Student: The target is a bacterial SecC motif-containing protein, with this sequence: MSACPCHSEKKYASCCEPFHAGQAWPETAEALMRSRYSAYVLRKIDYLLKTRHPRHQETKERENIEKWANAVVFYKLEILNCSQGKVQDKTGKVEFKAHYKLNGEDGLIHERSRFKRYQGHWSYWDGEMLN
The starting minibinder is: QNAYKAQKSPFASYRQQKRRLRRRLRRLRGRRFRRRFRRQLRALAAASGISSSSDDDSDDAVVDLFFKLSPAQQVRMMRFYRRLMQEQ

The predicted pose of the binder on its target:
Amino acid sequence: MSACPCHSEKKYASCCEPFHAGQAWPETAEALMRSRYSAYVLRKIDYLLKTRHPRHQETKERENIEKWANAVVFYKLEILNCSQGKVQDKTGKVEFKAHYKLNGEDGLIHERSRFKRYQGHWSYWDGEMLN
Amino acid sequence: QNAYKAQKSPFASYRQQKRRLRRRLRRLRGRRFRRRFRRQLRALAAASGISSSSDDDSDDAVVDLFFKLSPAQQVRMMRFYRRLMQEQ
């Protein structure tokens, strides 16, 4: 039994796996954000495409996601703040830090991501880099 | 070590990543800084065997070329961008 890559301190089977397996949808923006982070770690590209708001579709989106997922090794996620994004909300924001290695060098993504519902489900809308 | 900060988020959509780069290019004040960015970009692309048209200096051409680079090279370019911004 493996810890979830999203650093929630839960096992993967009880955290992000049901979302990746298509058995449930994240009920909060934070849960969606964690599941997308885990999907990057586990290279679940179809999940990343499925959970992104379709308004931002691009023909090279899969290629771009795959390129980055194969190049970086994420090793730590810190959720710093959540604004709205609960089961009753229609929008939400999650501020986080994601730490990664790229060619052996440390990198940091500090982002405030916005989430909106699409057809009733949370989806990734966009993000603001804070670093 | 933490002075190296990613200026780019792979979590953002590709469309958003392109838009962000266009905005950053516009912050390079004056033709000199924009030319330096393009020259470095073309040098990295050439070193990777990526061909580019030297006749097209438009933001769209620069953006297209940037995203043909590997993630490591993209991060390297954003590090260079930060240095240019500090000089101006």

Tutor: Every structure and outcome here reflects a computer's prediction of the interface, not a laboratory measurement.

Student: Is it correct to say that the Q16N variant outperforms the starting binder?

Tutor: No, its predicted performance is on par. In the binder's first helix, Q16 rests against target D126. The shorter asparagine only grazes W125, D126 and G127, so close packing here seems dispensable in this design. The start remains the current lead.

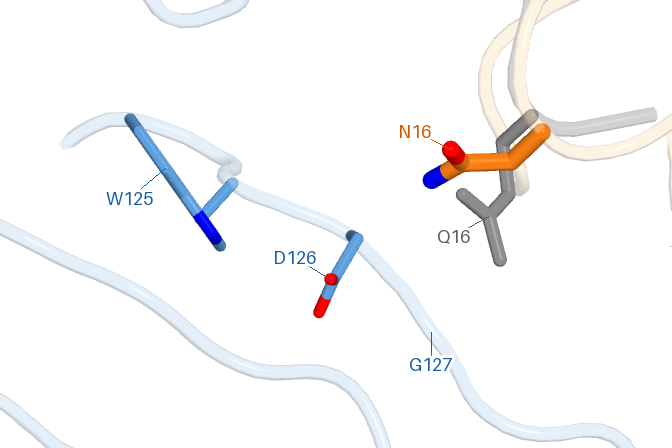
Q16N beside target W125, D126 and G127, with the old side chain gray, the new one orange and target residues blue. Throughout, dashed lines are the polar contacts of just the one model drawn; some don't hold up in repeat predictions, and the text doesn't count them.

Student: Does A6G weaken the interaction?

Tutor: No, the modelled interaction is essentially unaffected. A6, in the binder's opening loop, packs against target Y100 and forms a backbone hydrogen bond with L108. Glycine gives up both and merely brushes N131. The contacts don't explain why that costs so little.

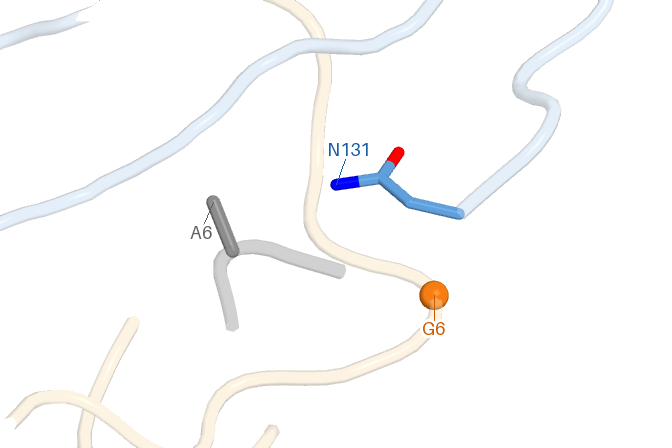
A6G near target N131, with the old binder overlaid on the new pose.

Student: Suppose K5Y were introduced. What would happen to binding?

Tutor: Probably little change at all. This loop position swaps lysine's contact with target N131 for tyrosine's with L108. A ring suits a leucine surface, but the trade appears even.

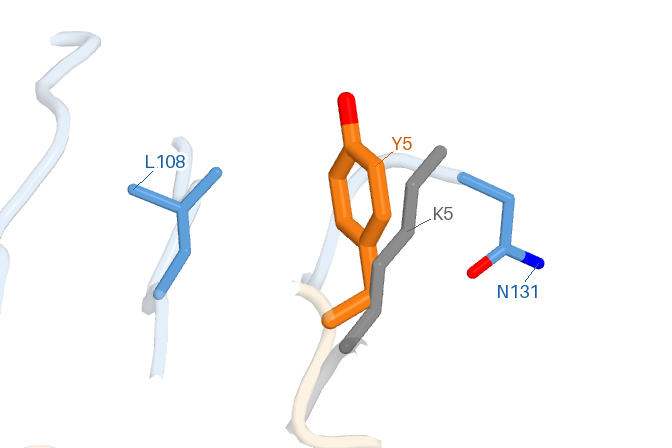
K5Y with target L108 and N131.

Student: Which direction does affinity move with R24K?

Tutor: It is predicted to stay put. R24, in the first helix, hardly reaches target M129. Lysine keeps the charge and has no consistent contact, so there seems little to lose.

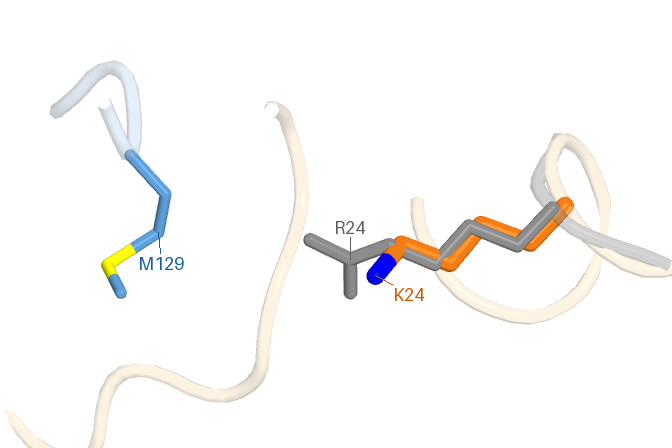
R24K near target M129.

Student: If Y14K were adopted, would it be worth keeping?

Tutor: No, predicted binding declines sharply. Y14, in the first helix, lies against target E58, K60, E61 and N64, with a backbone hydrogen bond to E61. Lysine might seem a match for those glutamates, yet the variant has no reliable docked arrangement. I infer that this patch prefers a broad ring to a flexible positive charge.

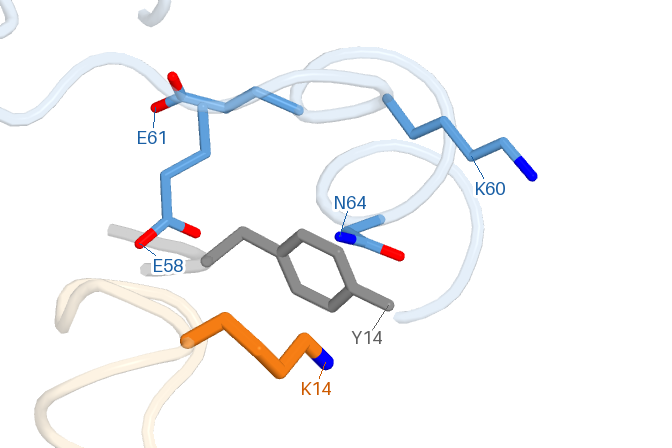
Y14K with target E58, K60, E61 and N64.

Student: Does Y14S represent an improvement?

Tutor: No, a predicted regression. Serine makes backbone hydrogen bonds with target E58 and E61 but loses the ring's packing. Binder R15 gains a salt bridge to E58, while binder K18 loses its own and Q17 loses its hydrogen bond to target N64. The new polar contacts apparently cannot replace the ring.

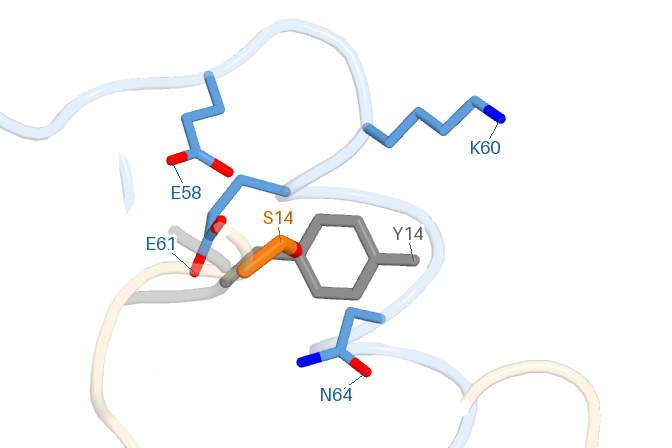
Y14S with target E58, K60, E61 and N64.

Student: Would K5E outperform the current lead?

Tutor: No, the two are computed to be level. Glutamate makes no lasting target contact, and binder Y4 takes over the packing on target N131. Charge seems to matter little here.

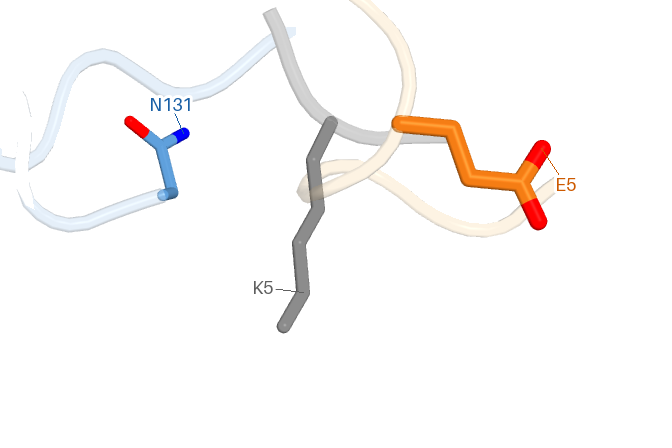
K5E near target N131.

Student: Do P10L and A12M together weaken the interaction?

Tutor: No, the predicted interaction tightens. Both sit in the opening loop. P10 packs against target Y40, W68 and I109. Leucine keeps Y40 and I109, trades W68 for F74 and F96, and shifts the backbone hydrogen bond from Y40 to E111. A12 only skims target Y124, whereas methionine forms a backbone hydrogen bond with it and leans on G127.

Between them, binder F11 moves away from target Y40, F74 and A98 toward M33 and R36. Larger nonpolar side chains may fill this aromatic-rich site better, though neither edit can be credited alone. Both are carried into the new lead.

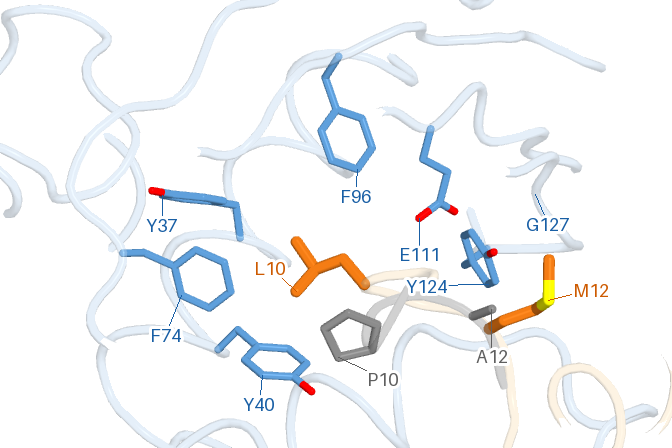
P10L and A12M with target Y37, Y40, F74, F96, E111, Y124 and G127.

Student: What would happen if Y14F were added?

Tutor: Binding would probably change very little. Phenylalanine keeps the packing on target E58, K60 and N64 and the backbone bond to E61, and also packs against E61. The ring appears to matter, and the hydroxyl does not.

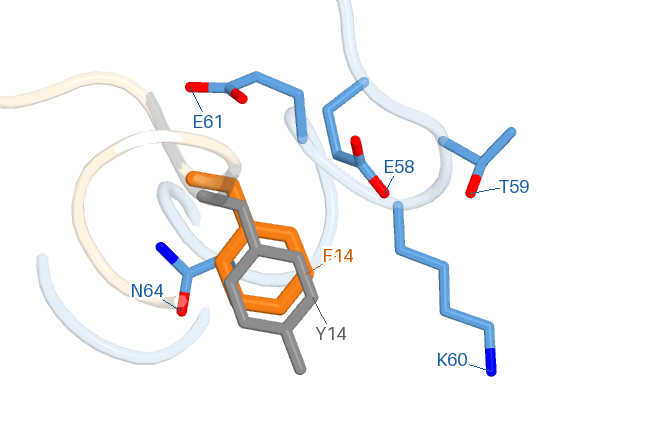
Y14F with target E58, T59, K60, E61 and N64.

Student: Which way does affinity move with Q16N on this lead?

Tutor: Downward, by prediction. Q16 now packs against target H56 and D126 and hydrogen-bonds to the W125 backbone. Asparagine just grazes D126, and binder M12 loses target G127. Glutamine's extra length probably counts now that it has more to reach, so an edit's earlier neutrality need not carry over.

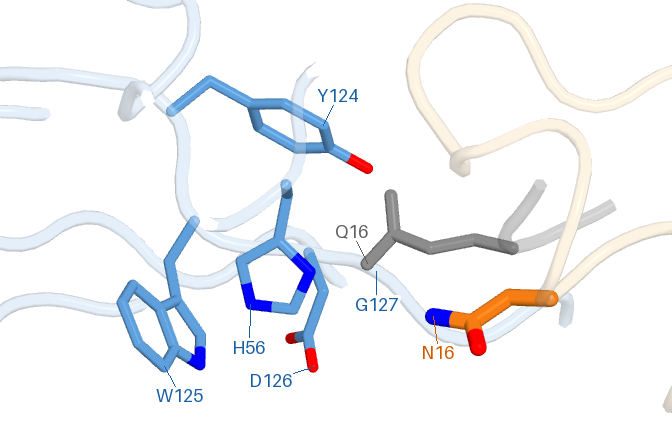
Q16N with target H56, Y124, W125, D126 and G127.

Student: Would K8I be worth keeping?

Tutor: Yes, predicted binding improves, and it joins the current lead. K8, in the opening loop, lies against target W68 and I109, while isoleucine only brushes M129, so the benefit looks indirect. Binder L10 regains W68 and the backbone bond to Y40, giving up F96 and the bond to E111. Binder Y4 trades packing on target D106 for a backbone hydrogen bond. Removing lysine may let the loop settle better.

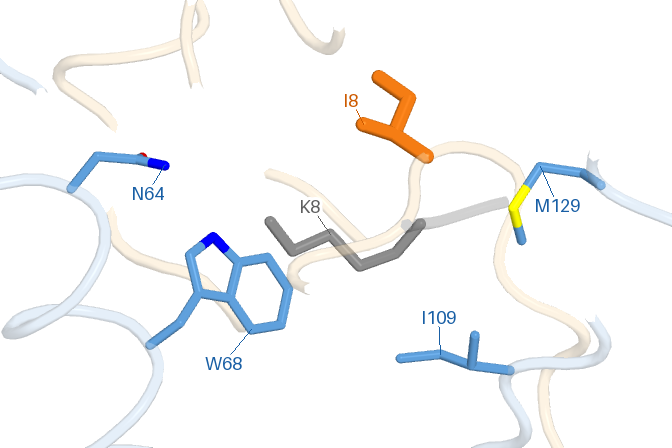
K8I with target N64, W68, I109 and M129.

Student: Does the variant with S9V and L69Q represent an improvement?

Tutor: No, a large predicted regression. Binder S9 hydrogen-bonds to target E111 and touches M129. Valine lacks the hydroxyl and lies against N64 and W68 instead, and the backbone bonds from binder Y4 and A6 to target D106 and L108 disappear. Q69, in a later binder loop, keeps leucine's backbone bond to target K67. That suggests S9V displaces the opening loop, but the edits are not separated.

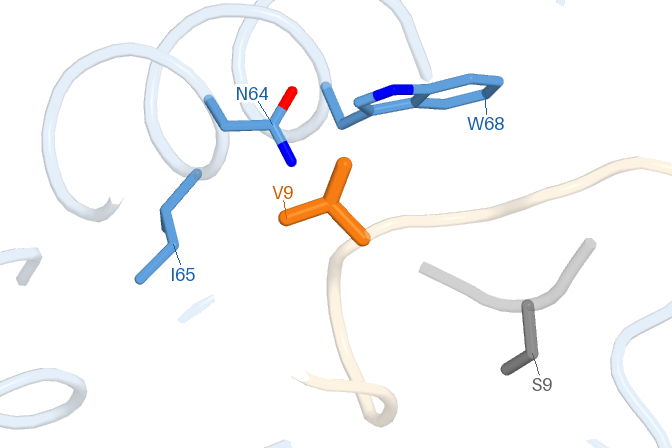
S9V with target N64, I65 and W68, the old binder overlaid on the new pose.

Student: Is it correct that Y14F outperforms the lead now that it carries I8?

Tutor: No, they are modelled as on par. Either ring covers target E58, K60, E61 and N64, and the backbone bond to E61 persists.

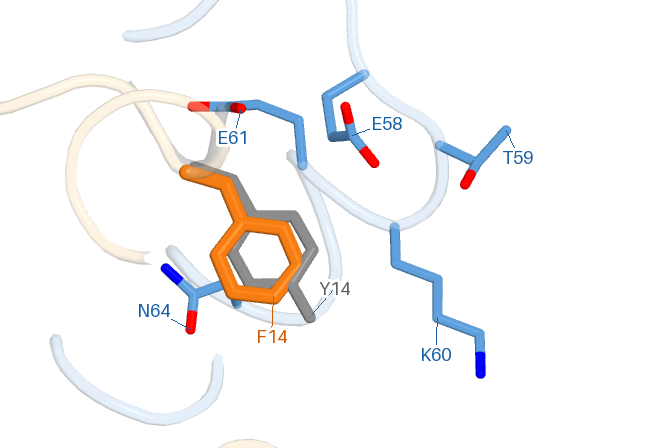
Y14F beside target E58, T59, K60, E61 and N64.

Student: Do F11G and P71L weaken the interaction?

Tutor: Yes, the predicted weakening is severe, and no trustworthy pose emerges. Binder F11 nestles among target M33, Y37, Y40, F74, F96, A98 and I109, and glycine has no side chain to fill that hydrophobic pocket. P71, in the binder's fourth helix, sits against target K67, W68, A71 and L102, where leucine might fit poorly. Either edit or both could be responsible.

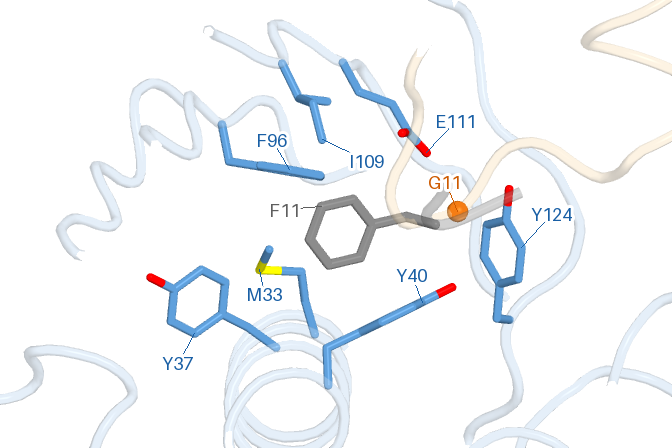
F11G with target M33, Y37, Y40, F96, I109, E111 and Y124.

Student: Suppose Q7D were introduced. What then?

Tutor: Binding would likely improve, and this variant becomes the current lead. Both glutamine and aspartate at this loop position only skim target M129 and N131, so the contacts don't account for the gain.

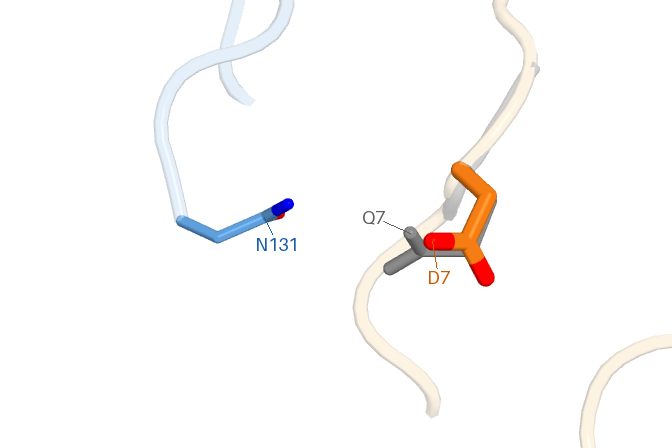
Q7D near target N131.

Student: With D7 in place, where does Y14F take the affinity?

Tutor: Nowhere, according to the prediction. Phenylalanine keeps tyrosine's contacts with target K60, E61 and N64 and adds E58, while binder S13 loses target H56. The rings again seem interchangeable.

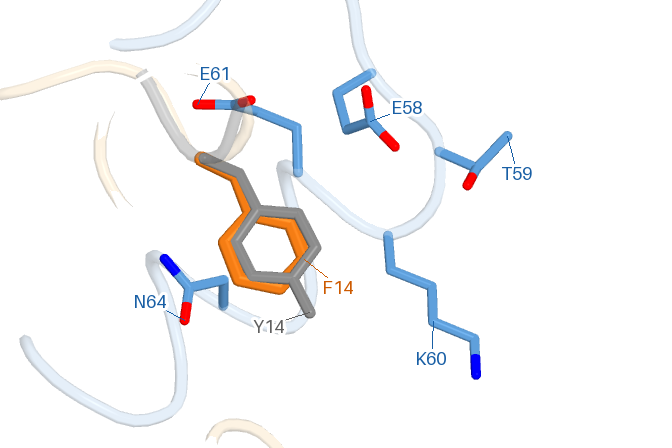
Y14F among target E58, T59, K60, E61 and N64.

Student: Would K5R together with Y14F be worth adopting?

Tutor: Not especially, as computed binding barely changes. K5 only grazes target L108 and N131, whereas arginine packs against both and hydrogen-bonds to the L130 backbone. F14 again adds E58. These extra contacts bring no evident benefit, so the lead stands.

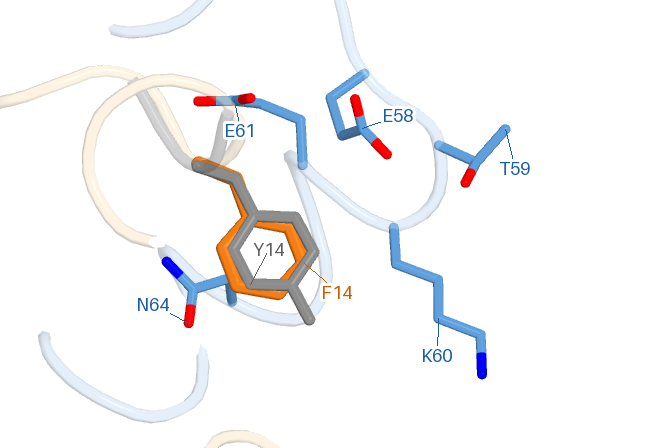
The Y14F edit of this pair, with target E58, T59, K60, E61 and N64.

Student: Does A3V represent an improvement?

Tutor: No, predicted binding is neither better nor worse. Near the binder's N-terminus, valine extends alanine's contact with target D106 to G107 and L108, while binder Q16 loses target H56. The added bulk seems tolerated but unnecessary.

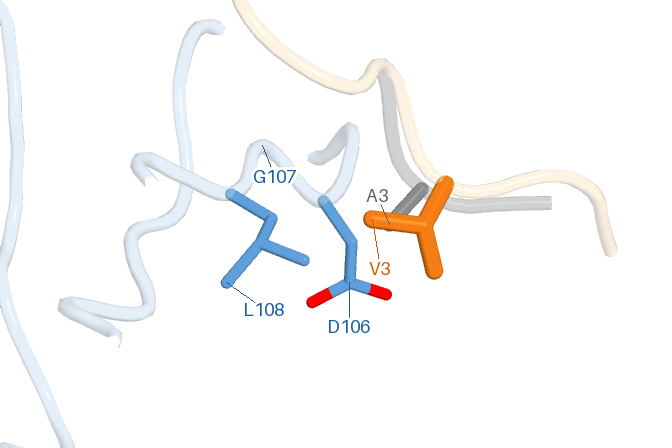
A3V with target D106, G107 and L108.

Student: Which design is best overall?

Tutor: The one carrying Q7D, K8I, P10L and A12M, predicted to bind far better than the start, with a confidently modelled interface: QNAYKADISLFMSYRQQKRRLRRRLRRLRGRRFRRRFRRQLRALAAASGISSSSDDDSDDAVVDLFFKLSPAQQVRMMRFYRRLMQEQ

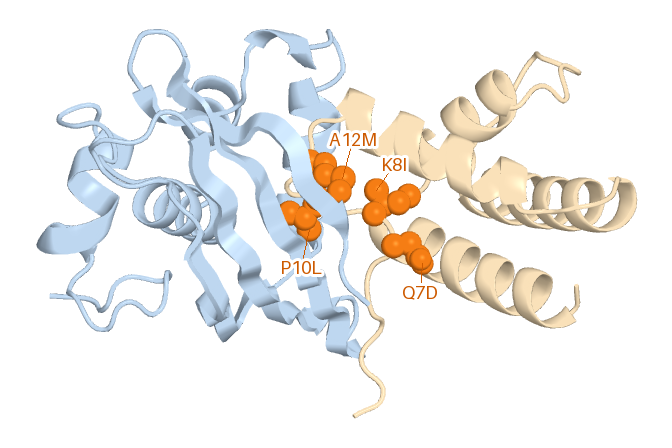
The final complex, with the target pale blue, the binder pale orange and side chains that differ from the start as orange spheres.

Student: So what does this target want from a binder?

Tutor: The predictions favor a nonpolar core in the opening loop: F11 in the pocket around target Y37, Y40, F74 and F96, flanked by L10 and M12, which help as a pair. Beside it they favor S9's hydroxyl facing target E111, isoleucine over lysine at binder position 8 and aspartate over glutamine at 7. Binder Y4 and A6 add backbone bonds along target D106 and L108, while positions 3, 5 and 24 tolerate the changes tried.

In the first helix, they favor an aromatic ring at 14 and a glutamine at 16, long enough to reach the target's W125 backbone. Farther along, binder P71, A72 and V75 supply compact nonpolar contacts with target L102. They disfavor lysine or serine at 14, asparagine at 16 once the loop is remodelled, and the pairs S9V with L69Q and F11G with P71L.